# Shaping a nanobody against a Streptomyces DUF1877 protein

The target is a DUF1877 family protein from Streptomyces, or possibly one domain of it, and the binder is a nanobody. All structures and binding outcomes here are computed predictions, not measurements.

Target sequence: MSIEFVMRSISLDIYRRVKAGELVYGQIAESDAVGKDWGILAHILKNGEAQGAPPLAALAIIGGQRLEEEEDADYGGTRVLGPEEVERISRELDFLTVGEIERRYATLDFSGVYGAEGSLPASPLDDFLAAFEELRDFYRAAAECGGAMMVWLG

Starting nanobody: QVQLQESGGGLVQPGGSLRLSCAASGSVDGIAVFGWYRQAPGKQREQVATILKSGKIRYADSVKGRFTISRDNAKNTVYLQMNSLKPEDTAVYYCNAAYFDDFGILQRSWGQGTQVTVSS

A model of the two together, with the target as the first chain:
Amino acid sequence: MSIEFVMRSISLDIYRRVKAGELVYGQIAESDAVGKDWGILAHILKNGEAQGAPPLAALAIIGGQRLEEEEDADYGGTRVLGPEEVERISRELDFLTVGEIERRYATLDFSGVYGAEGSLPASPLDDFLAAFEELRDFYRAAAECGGAMMVWLG
Amino acid sequence: QVQLQESGGGLVQPGGSLRLSCAASGSVDGIAVFGWYRQAPGKQREQVATILKSGKIRYADSVKGRFTISRDNAKNTVYLQMNSLKPEDTAVYYCNAAYFDDFGILQRSWGQGTQVTVSS
Repeated sequence: MSIEFVMRSISLDIYRRVKAGELVYGQIAESDAVGKDWGILAHILKNGEAQGAPPLAALAIIGGQRLEEEEDADYGGTRVLGPEEVERISRELDFLTVGEIERRYATLDFSGVYGAEGSLPASPLDDFLAAFEELRDFYRAAAECGGAMMVWLG
Repeated sequence: QVQLQESGGGLVQPGGSLRLSCAASGSVDGIAVFGWYRQAPGKQREQVATILKSGKIRYADSVKGRFTISRDNAKNTVYLQMNSLKPEDTAVYYCNAAYFDDFGILQRSWGQGTQVTVSS
């Protein structure tokens, strides 16, 4: 079974309506997915197991405010990040270099992380570099357009 | 829907110059951001420059001072003037546009790319 991270940027107008409960947008079919590699990538962005609040870069995957208070969400439900959060996260993703991502992939312990085999990622480094680049580039585009972000695991 | 067509690529010697153009067609009124990206064989795609409708510009560090992005909103065209070209600038260059569609959903459109080769 493959659980995939999905993200979609929404305009400020749509974001305001979703936050006010005036519009349900969690049923949008189209998505830009980071895919199945979200677990390993999130661990890399956290720089391992963190005590306390995660770094802003990791909030790209694990952050956002849950829209649904119902307990029927299998993987945390739909979460929304506002435009200010998107801008801050985009800046933090921009500061991370490909070299630092490579270093973390090579040195971190991935035991217990979704997508790991033992202490190592199941997928090769190039998959996570591609996933990181797509995540960074999508958040940058959203930030530059003044958008919010909807994210979920599905 | 936005379609993008790049032009202006080619073969040039080190130290030379090229000017890339990217014409947007279709539903172009809402384009908030144009960008140029490049990908060399075996390497990750990287952002080269972006320009917002407001005129705000961002460059990759590797091209600052050598490349200039501009946009002509009346023609829905973005340009990349590339000066002092180096062999490491060799790549396929892609135009990109970002906009919110009629449903308020962010869309990104990409061109097919234009080859730039810097070699003797």

Numbering runs sequentially along each chain, without an antibody scheme.

The starting design lies across a strand and a helix of the target. In the binder's CDR3, G104 and L106 form backbone hydrogen bonds with the target's S11 and S9. Around them, the binder's F100, I105 and L106 settle against a surface that includes the target's R8, I10, Y25, F138 and C145. The binder's R108 forms salt bridges with the target's D32 and E134.

CDR1 and CDR2 gather around the target's E144 and C145, while the framework residues Q44 and Q47 reach the target's E133 and R140.

## Round 1: R58E

What follows when R58E reverses a charge in CDR2?

Predicted binding is reduced. The binder's R58 forms a salt bridge with the target's D94 but also lies near the positive R140. Glutamate might be expected to suit R140, yet it finds no lasting partner. Elsewhere, the binder's Q47 stops resting on R140, and its R108 loses the target's D32. The starting design stays.

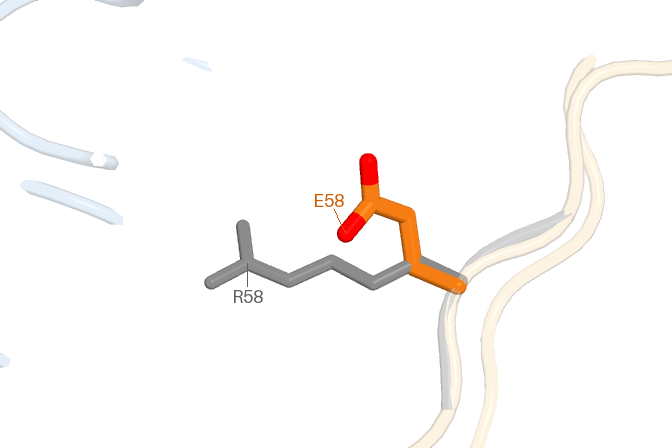
R58E with the old binder laid onto the new pose, old side chain gray and new orange; target residues, blue in these close-ups, are too distant to appear. Each close-up shows one of several predicted models, with close polar atoms joined by dashes; the description keeps to bonds found in a majority of the models.

## Round 2: A32L/R58A

How does the design fare with A32L/R58A, which enlarges one side chain and trims another?

Computed binding goes down sharply, and the nanobody cannot be placed reliably. Leucine adds bulk where CDR1 meets the target's C145, while alanine removes the charge that pairs with the target's D94. This round cannot separate the two effects.

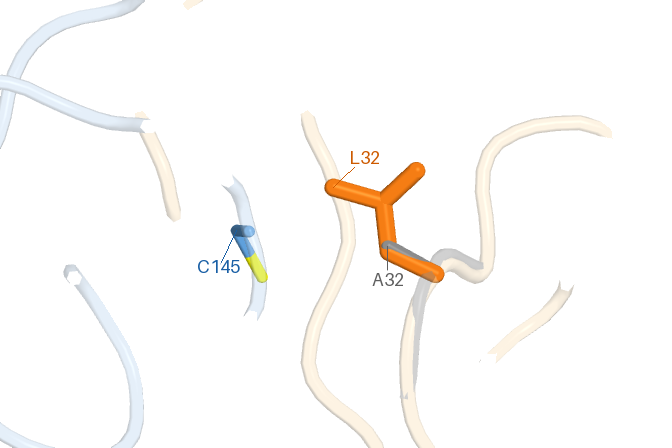
A32L beside the target's C145, with the variant overlaid on the earlier pose.

## Round 3: T50K

What does T50K do next to an acidic target residue?

It greatly reduces predicted binding, leaving the arrangement uncertain. The binder's T50, in CDR2, lies against the target's E144 and hydrogen-bonds to it. Lysine offers a complementary charge, but is probably too long for a spot that threonine fills at close range.

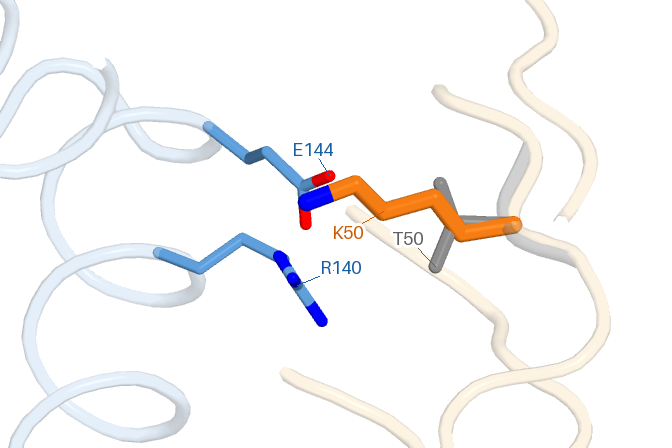
T50K with the target's R140 and E144, overlaid on the earlier pose.

## Round 4: A32I

How does CDR1 respond to A32I?

Computed binding falls steeply, with no dependable complex. The original alanine rests its methyl group on the target's C145. Isoleucine is also hydrophobic, but it branches right beside the backbone, which may crowd this contact or distort the loop.

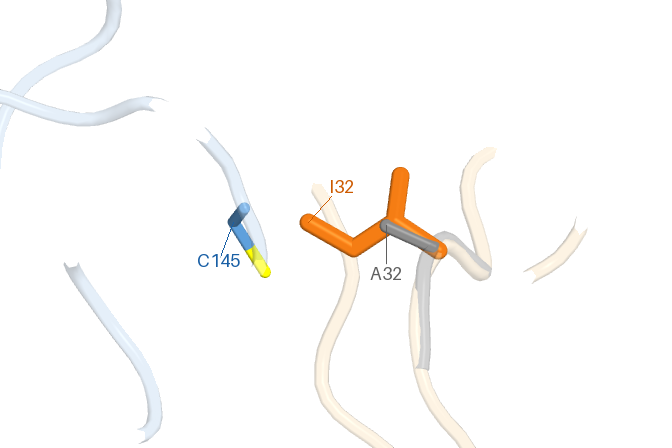
A32I near the target's C145, overlaid on the earlier pose.

## Round 5: V33L/I105D

What comes of changing CDR1 and CDR3 together with V33L/I105D?

Predicted binding is much reduced, and the binding geometry is unresolved. The binder's V33 touches the target's E144, and its I105 lies against R8 and Y25. Aspartate could in principle pair with R8, but it gives up nonpolar surface, while leucine needs more room than valine. Either substitution could be responsible.

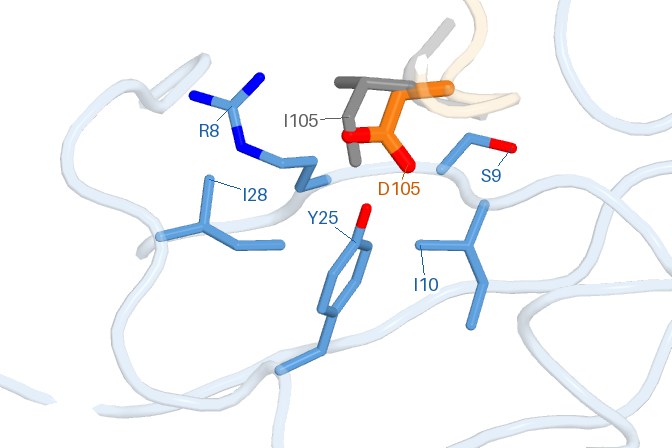
I105D among the target's R8, S9, I10, Y25 and I28, overlaid on the earlier pose.

## Round 6: A32L

What happens with A32L alone?

Predicted binding is improved, and this becomes the best design so far. Leucine keeps the contact with the target's C145. Around it, the binder's Q44 gains the target's A130 and its R58 settles against R140, although R108 loses its bridge to the target's D32.

Leucine branches farther from the backbone than isoleucine, which may let it add surface without crowding. The result also points to R58A as the liability in round 2.

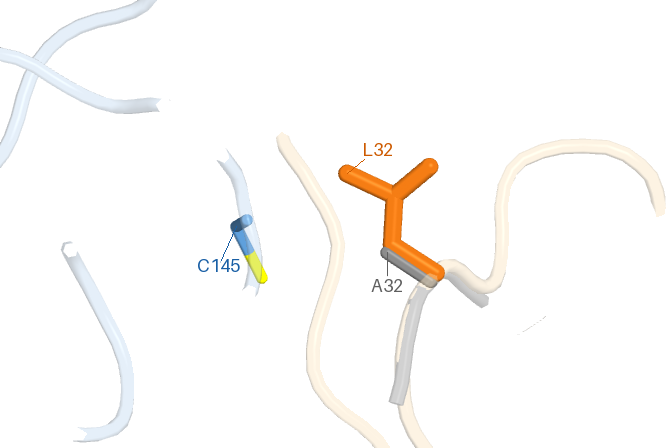
A32L against the target's C145.

## Round 7: R58G

With L32 carried forward, what is the effect of R58G?

Computed binding drops heavily, and no trustworthy placement emerges. In the best design so far, the binder's R58 bridges to the target's D94 and E144 and leans on R140. Glycine removes all of this and loosens the backbone, apparently costing more than relief from the nearby positive charge repays.

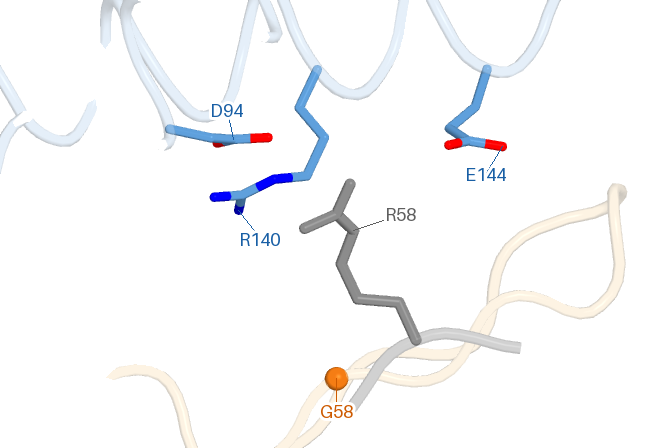
R58G with the target's D94, R140 and E144.

## Round 8: R108G

What does R108G, late in CDR3, change?

Predicted binding is greatly reduced, and the nanobody's position becomes doubtful. At this stage the binder's R108 only grazes the target's D137, F138 and A141, so those contacts hardly explain the loss. Glycine may make the loop too flexible, or remove a useful charge near an acidic patch.

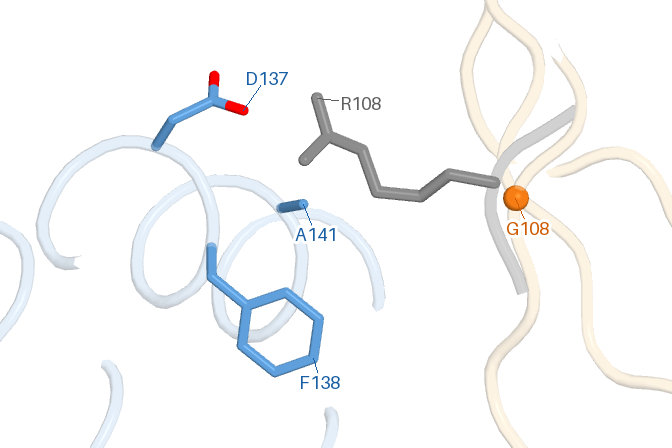
R108G near the target's D137, F138 and A141, overlaid on the earlier pose.

## Round 9: I105T

How does the smaller, more polar side chain of I105T fare?

Computed binding goes far down, with no reliable fit. The binder's I105 rests on the target's R8, between the two CDR3 residues that bond to the target's backbone. Threonine keeps the branching but offers less nonpolar surface, which suggests that hydrophobic cover matters here.

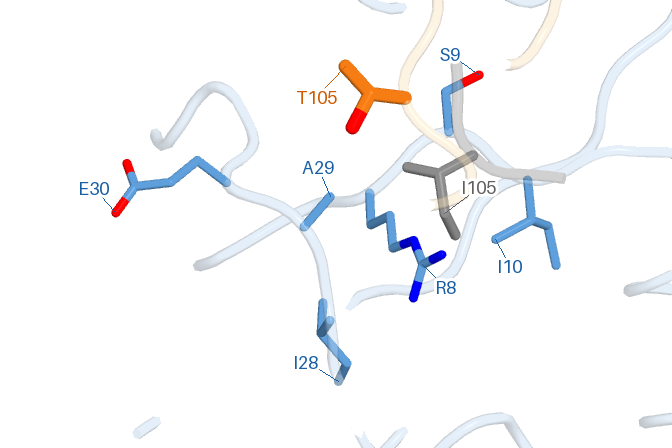
I105T with the target's R8, S9, I10, I28, A29 and E30.

## Round 10: F103D/L106F

What results from F103D/L106F, which removes one CDR3 ring and adds another?

Computed binding goes up, giving a new best design so far. The binder's F103 only brushes the target's I14, whereas D103 makes a backbone hydrogen bond to Y25, as F103 does in the starting design. F106 keeps leucine's backbone bond to the target's S9 and its contacts with S9, F138, A141, A142 and C145.

The binder's V33 also gains C145, while Q47 loses its hydrogen bond to R140. The ring may fill the hydrophobic site more fully, but this round cannot credit either substitution alone.

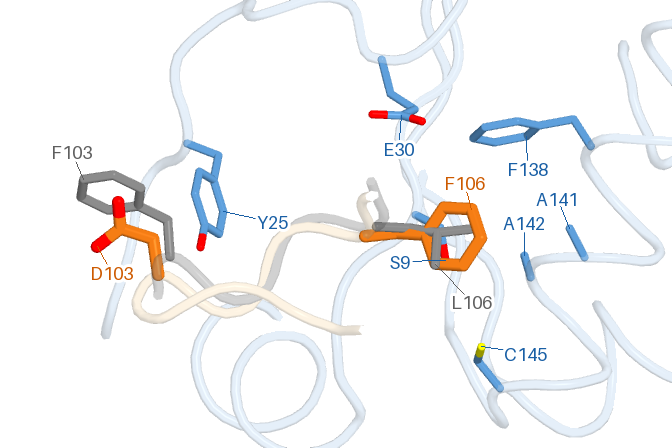
L106F and F103D with the target's S9, Y25, E30, F138, A141, A142 and C145.

## Round 11: L52R

With L32, D103 and F106 in place, what does L52R do in CDR2?

Predicted binding is sharply reduced, and the complex is poorly defined. The binder's L52 lightly touches the target's E144. Arginine could in principle pair with that acid, but its long, charged side chain may not fit between the loop and the helix.

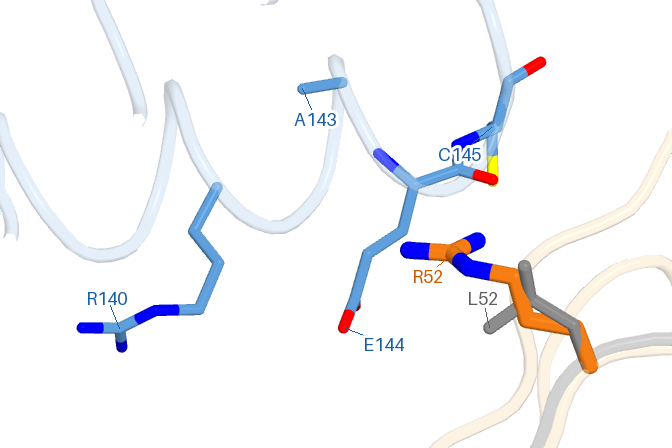
L52R near the target's R140, A143, E144 and C145, overlaid on the earlier pose.

## Round 12: L52R/R58N

What if L52R/R58N moves the arginine from one CDR2 position to another?

Computed binding goes down a long way, again without a credible placement. Asparagine gives up the charge and reach of R58, which here leans on the target's R140. Since L52R alone already brings a large loss near E144, the effect of R58N cannot be read.

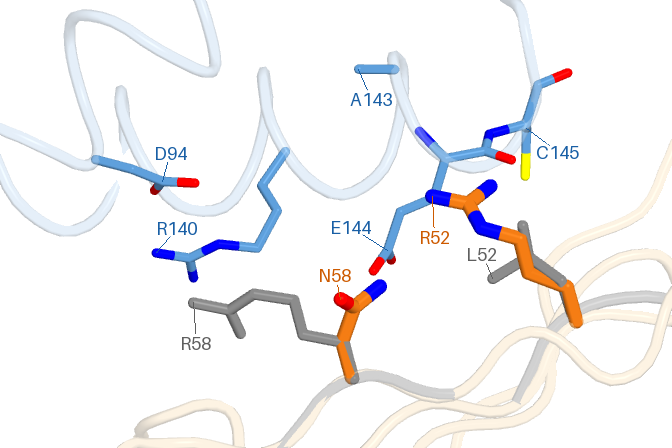
L52R and R58N with the target's D94, R140, A143, E144 and C145, overlaid on the earlier pose.

## Round 13: R58D/F106K

How do the two charged replacements of R58D/F106K behave?

They leave predicted binding far lower and the orientation unsettled. Lysine brings a charge to where F106 meets the target's nonpolar F138, A141 and A142, which is probably costly. Aspartate replaces the arginine lying against the target's R140, resembling the charge reversal of round 1. Both may contribute.

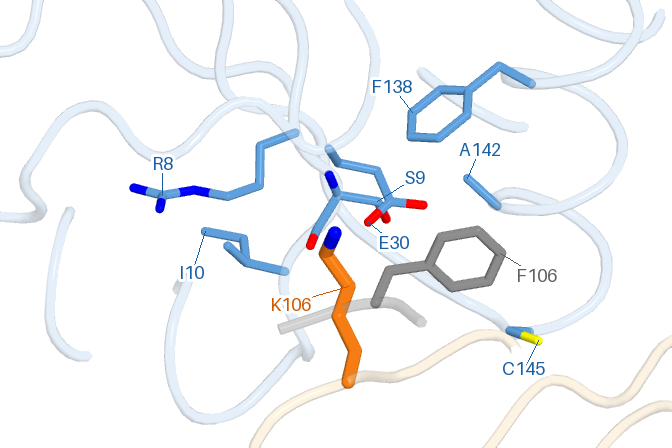
F106K among the target's R8, S9, I10, E30, F138, A142 and C145, overlaid on the earlier pose.

## Round 14: L52Y

What does an aromatic side chain bring in L52Y?

Computed binding falls substantially, and no clear docking arrangement remains. Tyrosine replaces a leucine that just reaches the target's E144. Since arginine fares similarly, limited room is a plausible shared cause, though so light a contact cannot establish it.

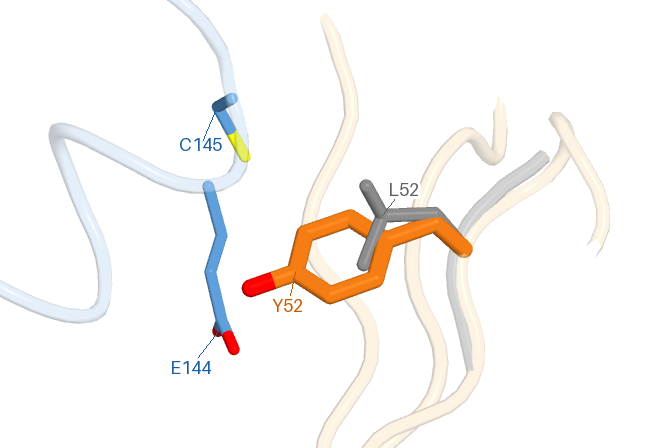
L52Y beside the target's E144 and C145, overlaid on the earlier pose.

## Round 15: K56T

What happens when K56T alters a CDR2 residue with no lasting target contact?

Predicted binding is greatly reduced, and the placement becomes unreliable. The contacts do not explain this. The lysine may support the loop's shape or contribute a useful positive charge toward an acidic target.

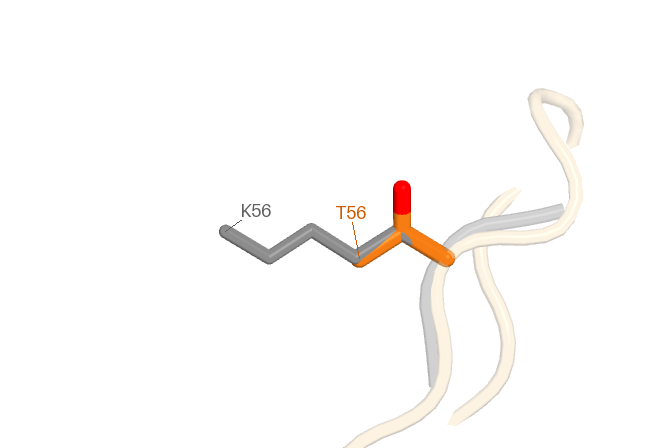
K56T overlaid on the earlier pose, with no target residue near enough to show.

## Round 16: G30R

And what of G30R, at a CDR1 position that also has no lasting target contact?

Predicted binding is improved, so R30 joins the best design so far. Arginine holds no target residue either, leaving the gain unexplained by contacts. Replacing glycine may steady the loop, or the added charge may attract the target from a distance.

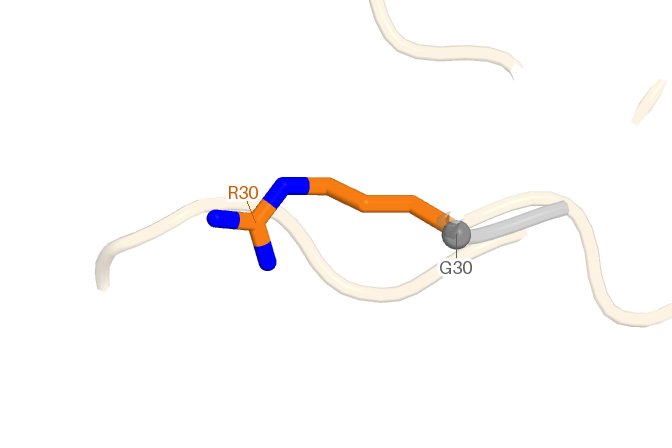
G30R, with no target residue near enough to show.

## Round 17: F100H

What follows when F100H exchanges one ring for another in CDR3?

Computed binding goes down markedly, with no convincing complex. The binder's F100 nestles against the target's I10, S11, C145 and G147, spanning the strand and the helix end. Histidine is smaller and more polar, and probably covers this patch less well.

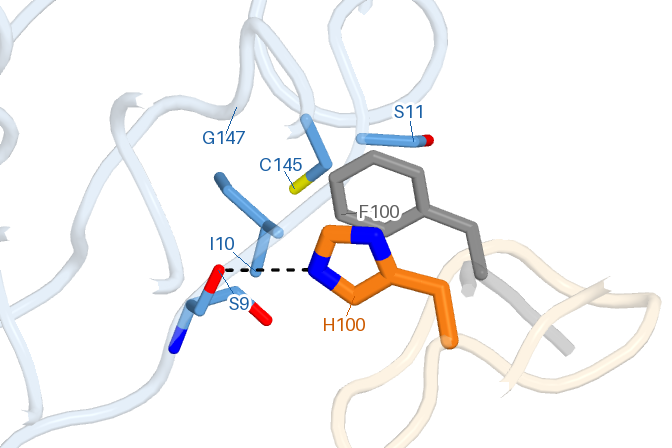
F100H with the target's S9, I10, S11, C145 and G147.

## Round 18: F106L

What does F106L, a return to the original leucine, reveal?

Predicted binding is reduced, so F106 stays. Leucine retains the backbone bond to the target's S9 and still touches A141, A142 and C145, but no longer reaches F138. The binder's F100 also loses the target's G147. This isolates a benefit of phenylalanine, probably from fuller packing, while D103's own contribution remains unknown.

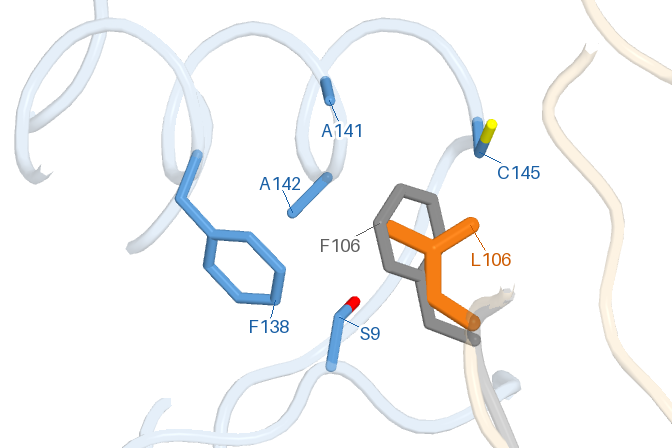
F106L with the target's S9, F138, A141, A142 and C145.

## The final design: G30R/A32L/F103D/L106F

The best design overall comes from round 16. Its predicted binding is greatly improved over the start, and its interface is modelled with confidence.

Final nanobody: QVQLQESGGGLVQPGGSLRLSCAASGSVDRILVFGWYRQAPGKQREQVATILKSGKIRYADSVKGRFTISRDNAKNTVYLQMNSLKPEDTAVYYCNAAYFDDDGIFQRSWGQGTQVTVSS

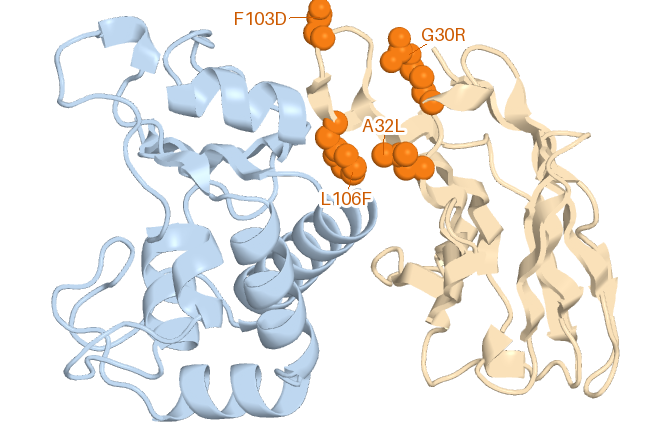
The final complex, with the target pale blue, the binder pale orange and side chains that differ from the start as orange spheres.

## What this target wants from a binder

The predictions favor a CDR3 that pairs with the target's backbone, through binder positions 104 and 106 to S11 and S9, with hydrophobic side chains around those bonds. Phenylalanine suits position 100 over the target's I10 and C145, isoleucine suits 105 against R8 and Y25, and phenylalanine is preferred to leucine at 106, beside F138. Polar replacements at these three positions, alone or in pairs with other substitutions, all lower computed binding.

At the target's E144 and C145, the predictions favor a close fit from the binder's L32, V33, T50 and L52. Isoleucine at 32, lysine at 50, and arginine or tyrosine at 52 are best avoided. A complementary charge near E144 is not enough by itself.

The predictions also favor keeping the binder's R108, which ends up bridging to the target's D137, and its R58, despite the neighboring R140 on the target. The binder's K56 and R30 are favored too, although neither has a lasting target contact to explain why.